The target is a bacterial DUF6165 family protein, possibly a single domain of it: MTDTILVPVSAGELIDKITILNIKQAQIADDAKLANIRYELAELEKVRARLIDSVGDAYAQIPALEQELTDVNLKLWNAEDAIRDLERDGNFGSAFVDVARSIYRLNDGRASAKRKINLALGSSIVEEKGYAQY

The starting antibody Fv, numbered sequentially along each chain, is: VH: EVHLQQSGPELVKPGASVKMSCKTSGYSFDFLIMHWMKQSHGKSLEWIGGILTYNGDTTYNQKFKVRATLTVGRSSSTAYMDLRSLTSEDSAVYYCVRWFSQDGSGRSVWGAGTTVTVSS VL: DIVLTQSPGSLTVSLGQRATISCRASESVIFDGENFLHWYQQKPGQSPKLLIYRASNLYFGIPARFNGSGSGTDFALTINPVEADDVATYFCQQDAGASKTFGGGTKLEIK

Computed backbone of the complex, before any changes:
């Protein structure tokens, strides 16, 4: 609580972080880590609620885009898991290279999904504030 | 919830081959490493190998490399193991296993096992 | 391959007593500063169930009477107090290297 620092972020970055926290909440077994994840998720959901109030009907487009972002982030989660297993095995052959390159491509897809969310919520959020988009 | 459903028991003769399956449900099949284990009755577990579901790349325990072949059917979310030239020493329960390596939690999901009996 | 040697091979204890199972690795199971040594419980007809990960961390849902200790090459699983539900075979397992290997197992019985 006392360590919170507020930074301006785009709607796409907010939704992205929420999708990642939901994946972590479903996948991580450590109770101490889960408590931290649940706390952060609860705080970001409050921010999402204010966003919804702010953008009104434009938010109707977001559930589908959030699912697209969730799908990409779940693939990234799995790929990051696989590459760590390969690293520990000392396996730097074609499997390692293919996973590493897929992570790069998946991150491009993640960036695209975030941009779609920003555009869908209207230029007023993106334009109005000149958030550090990029 | 992640679930691994393995194919049913196999009774085979020496010298034959067996192909067993492991279907993933409740989770994405992409970018997984599916591992296979052997357990003879009353004995410990031996790691056979792993397969990356994304592209089918495999890593084998050298003990099994000549006789085991791991494959995937991505459209069916299913991993396969083909074991050839069976002997009585191959009578065992064979498990598919997914380990979750990120964050170091040690979490694993196991199939119920496929029992292979090789009888002369 | 890293060879894991468990002792004893079987162990008989009374209800309420302490059981201690040891696991010795032929080489260190430390990778990136962590011990990649885990403990599993297996009951007849079932797949192995994770108890302890990375030497000393209790897995979610596992009773606190299970405890893991050790580092590098020498590890122990302690069950205290032993309960009837603990009748099973216990394995240590490592994944610090290129192959995943298991110890030979320790069969726990209650007298």

All structures and binding verdicts here come from computation, not from experiment.

## Phe31, Asp57 and Arg107

What do heavy-chain F31S, D57Q and R107H do together? The design is expected to be a much weaker binder than the starting baseline. Phe31 originally lies against target Lys75, Asn78, Ala79, Ser102 and Leu106, while Asp57 hydrogen-bonds to target Ser94 and Ala95, and Arg107 to target Gln27. No reliable placement emerges afterward. Losing the broad aromatic surface may matter, but the substitutions cannot be separated.

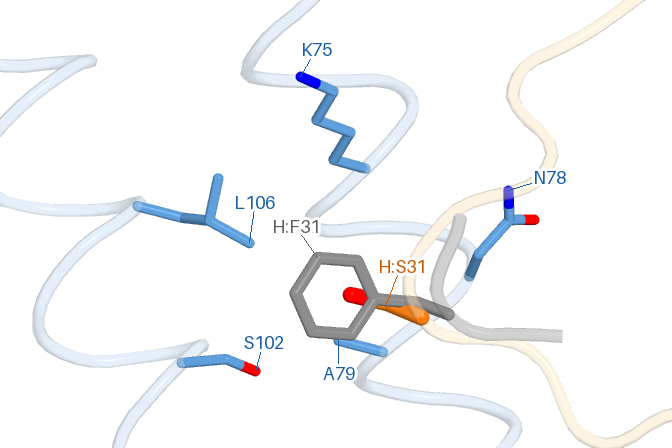
Heavy-chain F31S near target Lys75, Asn78, Ala79, Ser102 and Leu106, with the old side chain gray, the new orange and the target blue. Dashes in these pictures mark polar contacts in a single prediction; the discussion ignores those that don't recur across predictions.

## Ile33, Phe31 and Lys100

How does heavy-chain I33E fare with light-chain F31Q and K100H? A far weaker binder is expected, with no dependable bound structure. In the baseline, Ile33 touches target Ala82, Asp85 and Leu86, Phe31 meets target Arg88, and Lys100 forms a salt bridge with target Asp85. Adding an acid near that aspartate while removing its positive partner plausibly hurts.

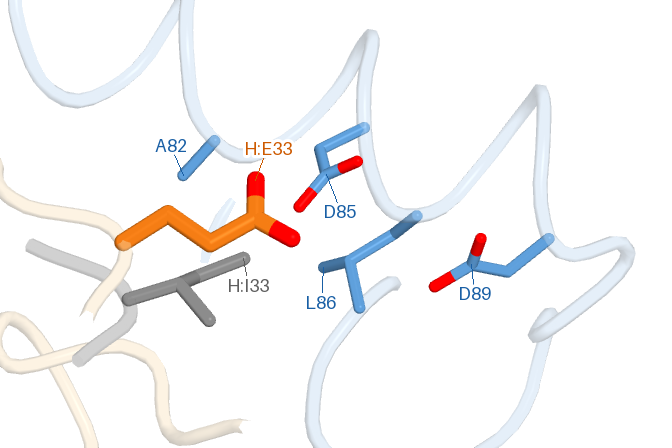
Heavy-chain I33E, overlaid on the baseline pose, near target Ala82, Asp85, Leu86 and Asp89.

## Asp103 and two phenylalanines

What about heavy-chain D103E with light-chain F31E and F36L? This design is expected to bind much more weakly, and its position is uncertain. Previously, Asp103's backbone hydrogen-bonds to target Lys33 and both phenylalanines rest against target Arg88. Aromatic rings suit arginine's flat charged group, so removing both may contribute.

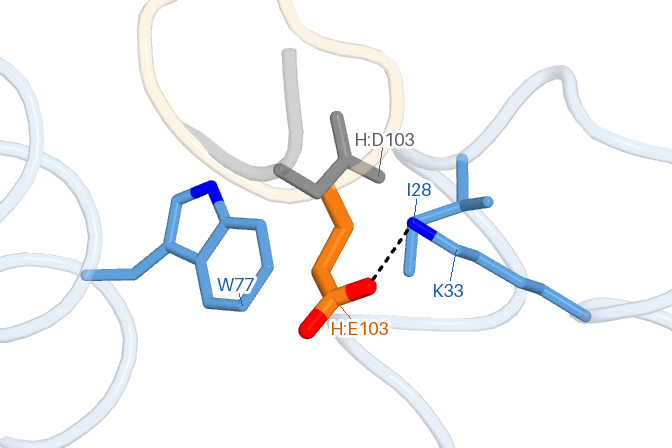
Heavy-chain D103E near target Ile28, Lys33 and Trp77.

## Framework Tyr53

What follows from light-chain Y53R? The expectation is a weaker binder. The tyrosine has no consistent target contact, and arginine only grazes target Asp30, so the contacts leave the decline unexplained.

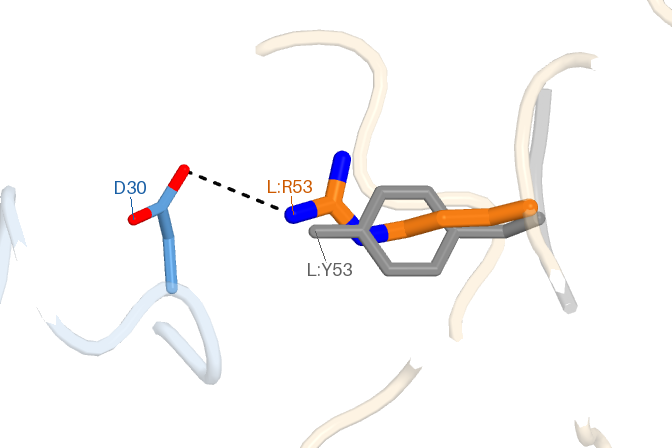
Light-chain Y53R near target Asp30.

## Asn55 in CDR-H2

What does heavy-chain N55Y bring? The design is expected to be a much stronger binder and becomes the baseline. Asparagine hydrogen-bonds to target Asp98; tyrosine lies against that residue and bonds to target Ser102, taking over from heavy-chain Tyr54. Its ring and long reach probably suit this helix face. Heavy-chain Ser28 and Phe31 also gain backbone hydrogen bonds to target Asn78 and Ala79, though some nearby packing is lost.

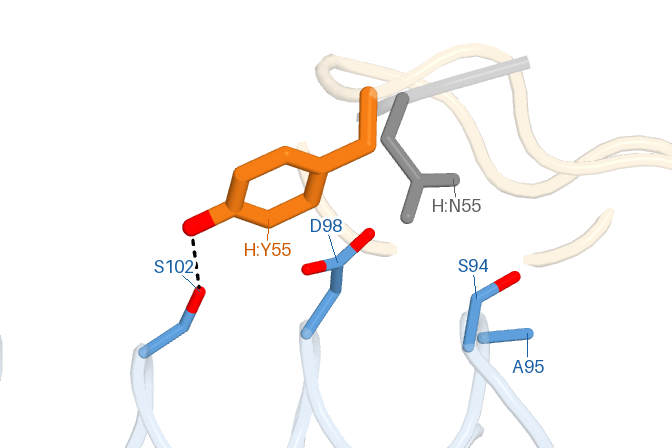
Heavy-chain N55Y near target Ser94, Ala95, Asp98 and Ser102.

## Asp57 in CDR-H2

How does heavy-chain D57L compare? It is expected to make a far weaker binder. Leucine removes a like-charge pairing with target Asp98 and touches it and target Ala95, but cannot keep aspartate's hydrogen bond to target Ser94. Heavy-chain Thr59 also loses its bond to target Asn91. These polar links seem to outweigh the repulsion.

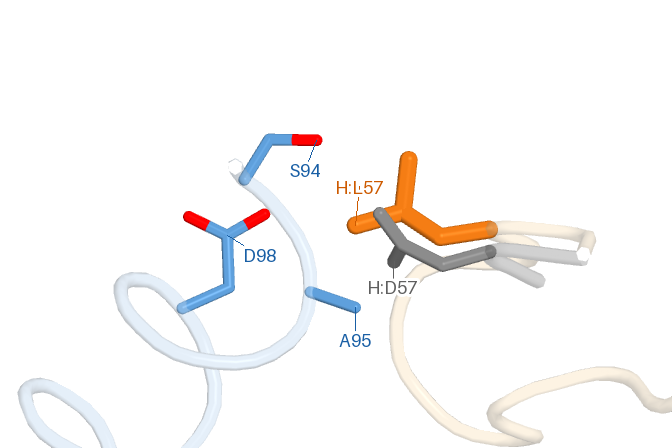
Heavy-chain D57L near target Ser94, Ala95 and Asp98.

## Ser28 in CDR-H1

Does heavy-chain S28H make a difference? Expected binding is about the same, so the baseline stays. Histidine keeps serine's contact with target Leu74 and its backbone bond to target Asn78. It also reaches target Lys75, apparently to little effect.

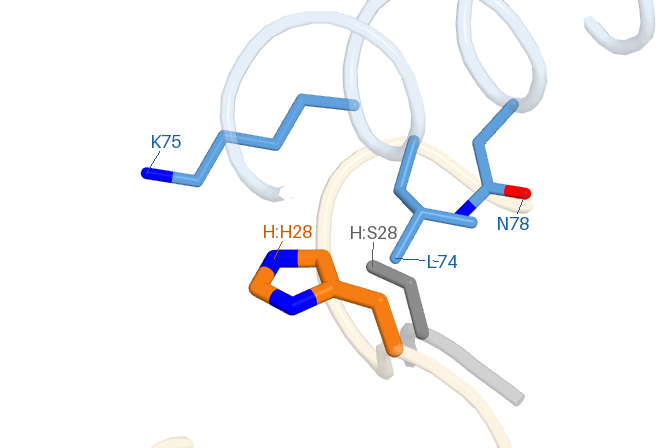
Heavy-chain S28H near target Leu74, Lys75 and Asn78.

## Asp30, Leu32 and Ala98

What happens with heavy-chain D30E and L32Y plus light-chain A98S? A weaker binder is expected. The longer Glu30 adds a salt bridge to target Lys75, Tyr32 meets target Asn78 as leucine does, and Ser98, like alanine, only brushes target Asp89. However, heavy-chain Ser28 loses its bond to target Asn78 and some light-chain packing disappears, which may offset the new bridge.

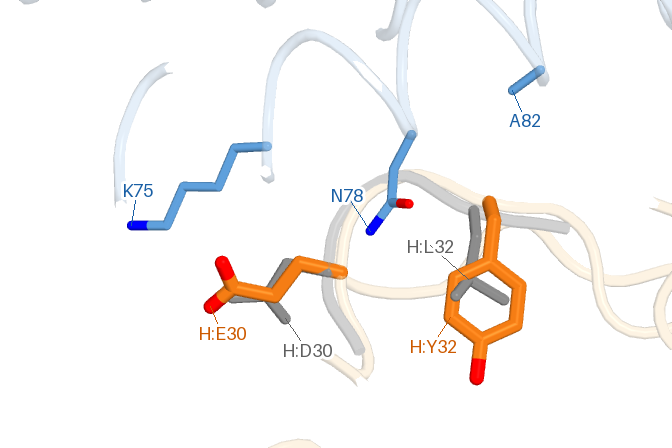
Heavy-chain D30E and L32Y near target Lys75, Asn78 and Ala82.

## Met34, Tyr54 and Gln102

Where do heavy-chain M34I, Y54H and Q102L lead? The design is expected to be a stronger binder, and all three enter the baseline. Positions 34 and 54 make no lasting target contact before or after. Leu102 gives up glutamine's hydrogen bond to target Trp77 but keeps the backbone bond to target Asp81, and its packing extends from those residues to target Glu80 and Arg84. Leucine plausibly suits the tryptophan ring and the charged residues' carbon stems, though its contribution is not isolated.

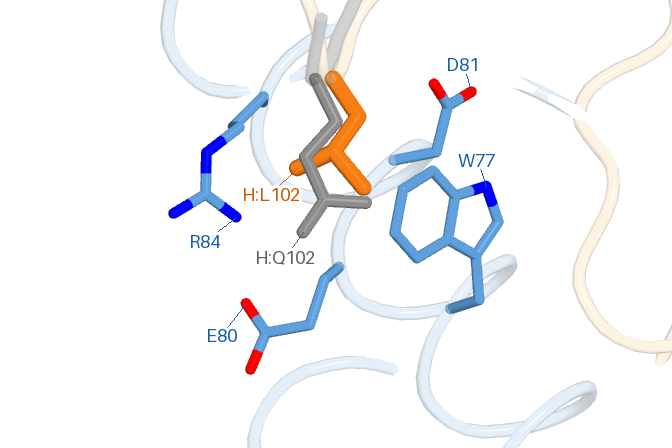
Heavy-chain Q102L near target Trp77, Glu80, Asp81 and Arg84.

## Asp103, Phe36 and Ala96

What comes of heavy-chain D103E with light-chain F36W and A96V? The design is expected to be a comparable binder and is not kept. Glu103 settles against target Ile28 and Trp77, where aspartate makes only glancing contacts. Trp36 preserves packing on target Arg88, Val96 moves into contact with it, and light-chain Lys100 gains a salt bridge to target Asp89. More contacts need not mean stronger predicted binding.

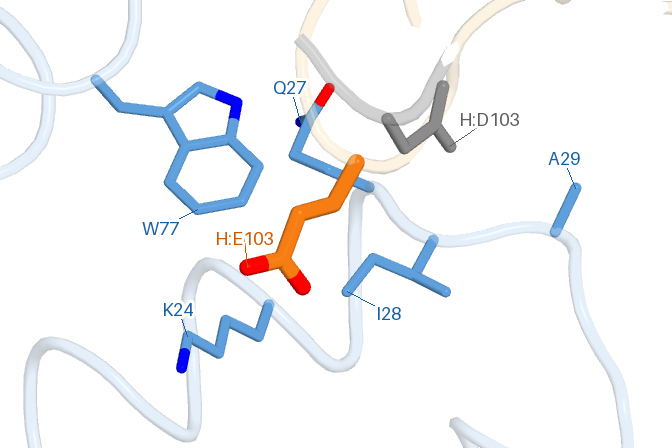
Heavy-chain D103E near target Lys24, Gln27, Ile28, Ala29 and Trp77.

## Tyr55, Asp57 and Phe36

How do heavy-chain Y55N and D57G perform with light-chain F36W? They are expected to yield a weaker binder. Asn55 hydrogen-bonds to target Asp98 but loses tyrosine's link to target Ser102, and Gly57 gives up contact with target Ser94 and Ala95. Trp36 still meets target Arg88, so the diminished heavy-chain loop is the likelier cause.

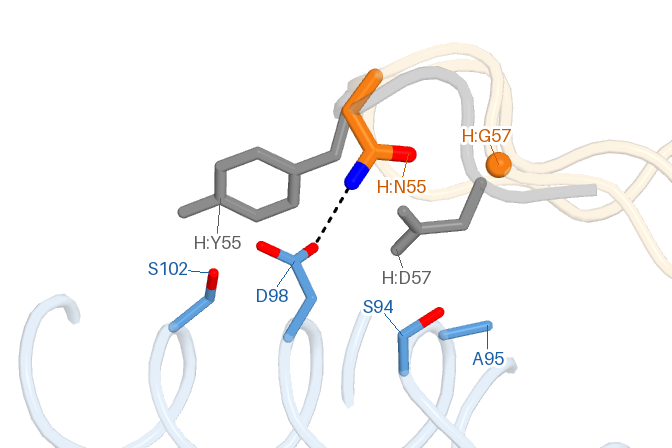
Heavy-chain D57G and Y55N near target Ser94, Ala95, Asp98 and Ser102.

## Two tyrosines and Gly97

What if heavy-chain Y27D and Y55V accompany light-chain G97E? The result is expected to be a weaker binder. Asp27 retains a hydrogen bond to target Asn78 but loses tyrosine's packing on target Gln27, Leu74 and Asn78. Val55 scarcely reaches target Asp98 and misses target Ser102, while position 97 stays peripheral. Polar contacts come and go elsewhere, and any gains apparently fail to replace the rings.

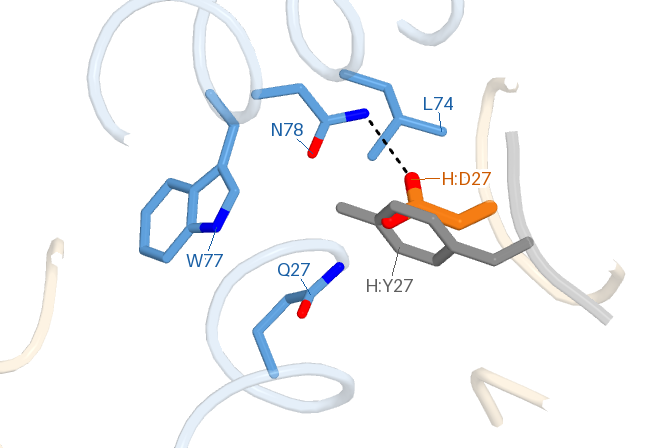
Heavy-chain Y27D near target Gln27, Leu74, Trp77 and Asn78.

## Phe36 in CDR-L1

What does light-chain F36W do alone? An equally strong binder, or nearly so, is expected, and the baseline stands. Either ring rests against target Arg88, suggesting that phenylalanine already supplies enough surface.

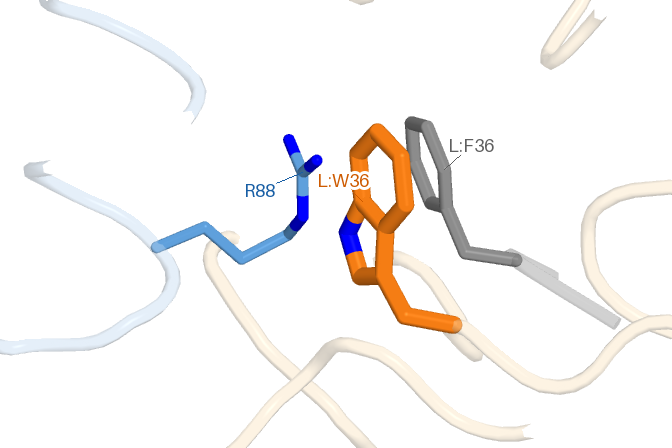
Light-chain F36W near target Arg88.

## Tyr55 in CDR-H2

And heavy-chain Y55N by itself? This design is expected to be a weaker binder. Asparagine hardly contacts target Asp98 and loses the bond to target Ser102. Reversing the earlier substitution thus supports the value of tyrosine's reach.

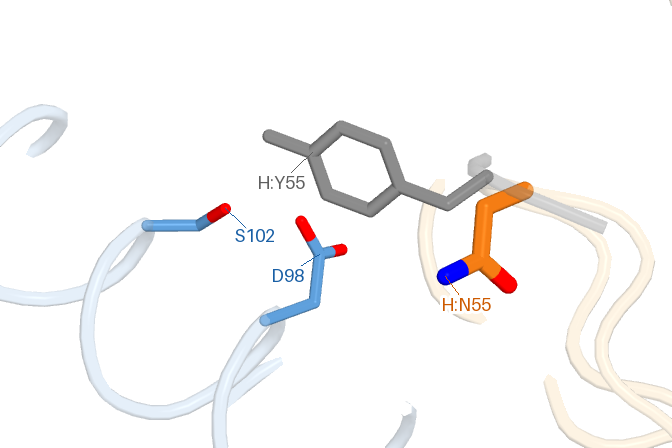
Heavy-chain Y55N near target Asp98 and Ser102.

## Arg98 in CDR-H3

Does heavy-chain R98K change anything? It is expected to give a stronger binder and joins the baseline. Both side chains form a salt bridge with target Asp81, and heavy-chain Arg107 gains a hydrogen bond to target Gln27. The slimmer lysine may let the loop settle differently, but the contacts offer only a partial explanation.

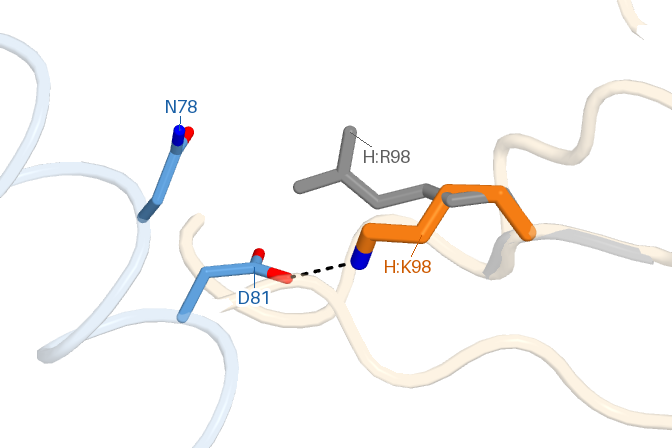
Heavy-chain R98K near target Asn78 and Asp81.

## Asp57, Phe36 and Phe60

What is the effect of heavy-chain D57S with light-chain F36L and F60D? The expected result is a weaker binder. Ser57 keeps contact with target Ala95 but loses the bond to target Ser94. Leu36 still touches target Arg88, although light-chain Asp95 loses its backbone bond there. Asp60 replaces a faint contact with a negative charge near target Asp31. Any of these could contribute.

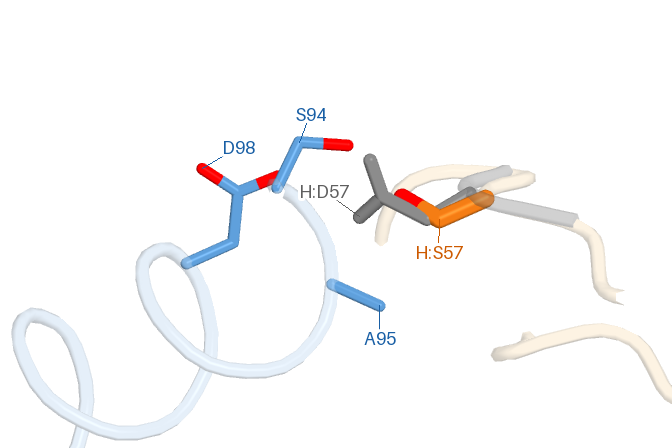
Heavy-chain D57S near target Ser94, Ala95 and Asp98.

## Ala98 in CDR-L3

How does light-chain A98H fare? It is expected to be a similar binder and is not adopted. Histidine hydrogen-bonds to the backbone of target Asp89, which alanine merely skims. Bonds from heavy-chain Arg107 to target Gln27 and light-chain Asp95 to target Arg88 disappear, perhaps canceling the gain.

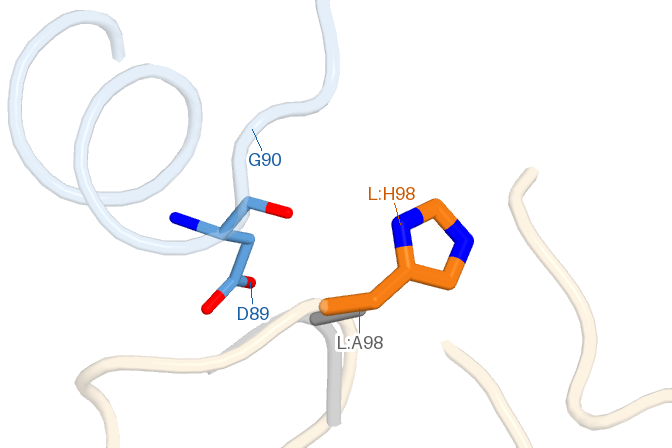
Light-chain A98H near target Asp89 and Gly90.

## What the predictions favor

The best design carries heavy-chain M34I, Y54H, N55Y, R98K and Q102L and is expected to be a much stronger binder than the start: VH: EVHLQQSGPELVKPGASVKMSCKTSGYSFDFLIIHWMKQSHGKSLEWIGGILTHYGDTTYNQKFKVRATLTVGRSSSTAYMDLRSLTSEDSAVYYCVKWFSLDGSGRSVWGAGTTVTVSS VL: DIVLTQSPGSLTVSLGQRATISCRASESVIFDGENFLHWYQQKPGQSPKLLIYRASNLYFGIPARFNGSGSGTDFALTINPVEADDVATYFCQQDAGASKTFGGGTKLEIK

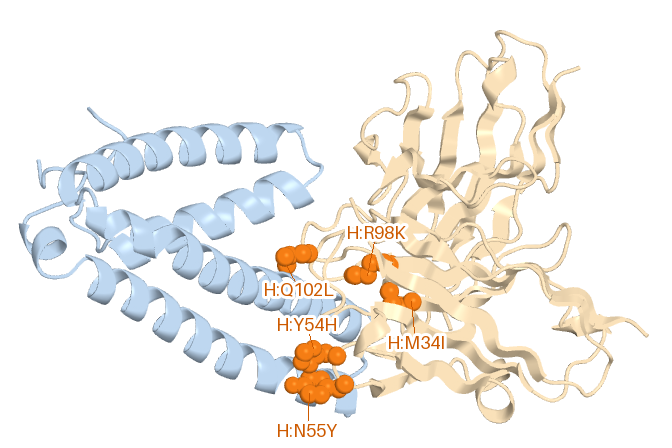
The final complex, with the target pale blue, the binder pale orange and the changed side chains as orange spheres.

Against this largely helical site, the predictions favor heavy-chain tyrosine at 55 for target Asp98 and Ser102, aspartate at 57 for target Ser94, and lysine at 98 for target Asp81. Evidence from combined substitutions also supports heavy-chain aromatics at 27 and 31 around target Asn78, and nonpolar side chains at 33 beside target Leu86 and at 102 beside target Trp77.

On the light chain, the modeled interface surrounds target Arg88 with Phe31, Phe36 and a salt bridge from Asp95, while Lys100 pairs with target Asp85. Tryptophan also serves at 36.

The predictions discourage shrinking the contacting rings, replacing heavy-chain Asp57 just to relieve repulsion, putting arginine at light-chain 53, and adding acids near target Asp85 or Asp31. Extra contacts at the edges bring little predicted benefit.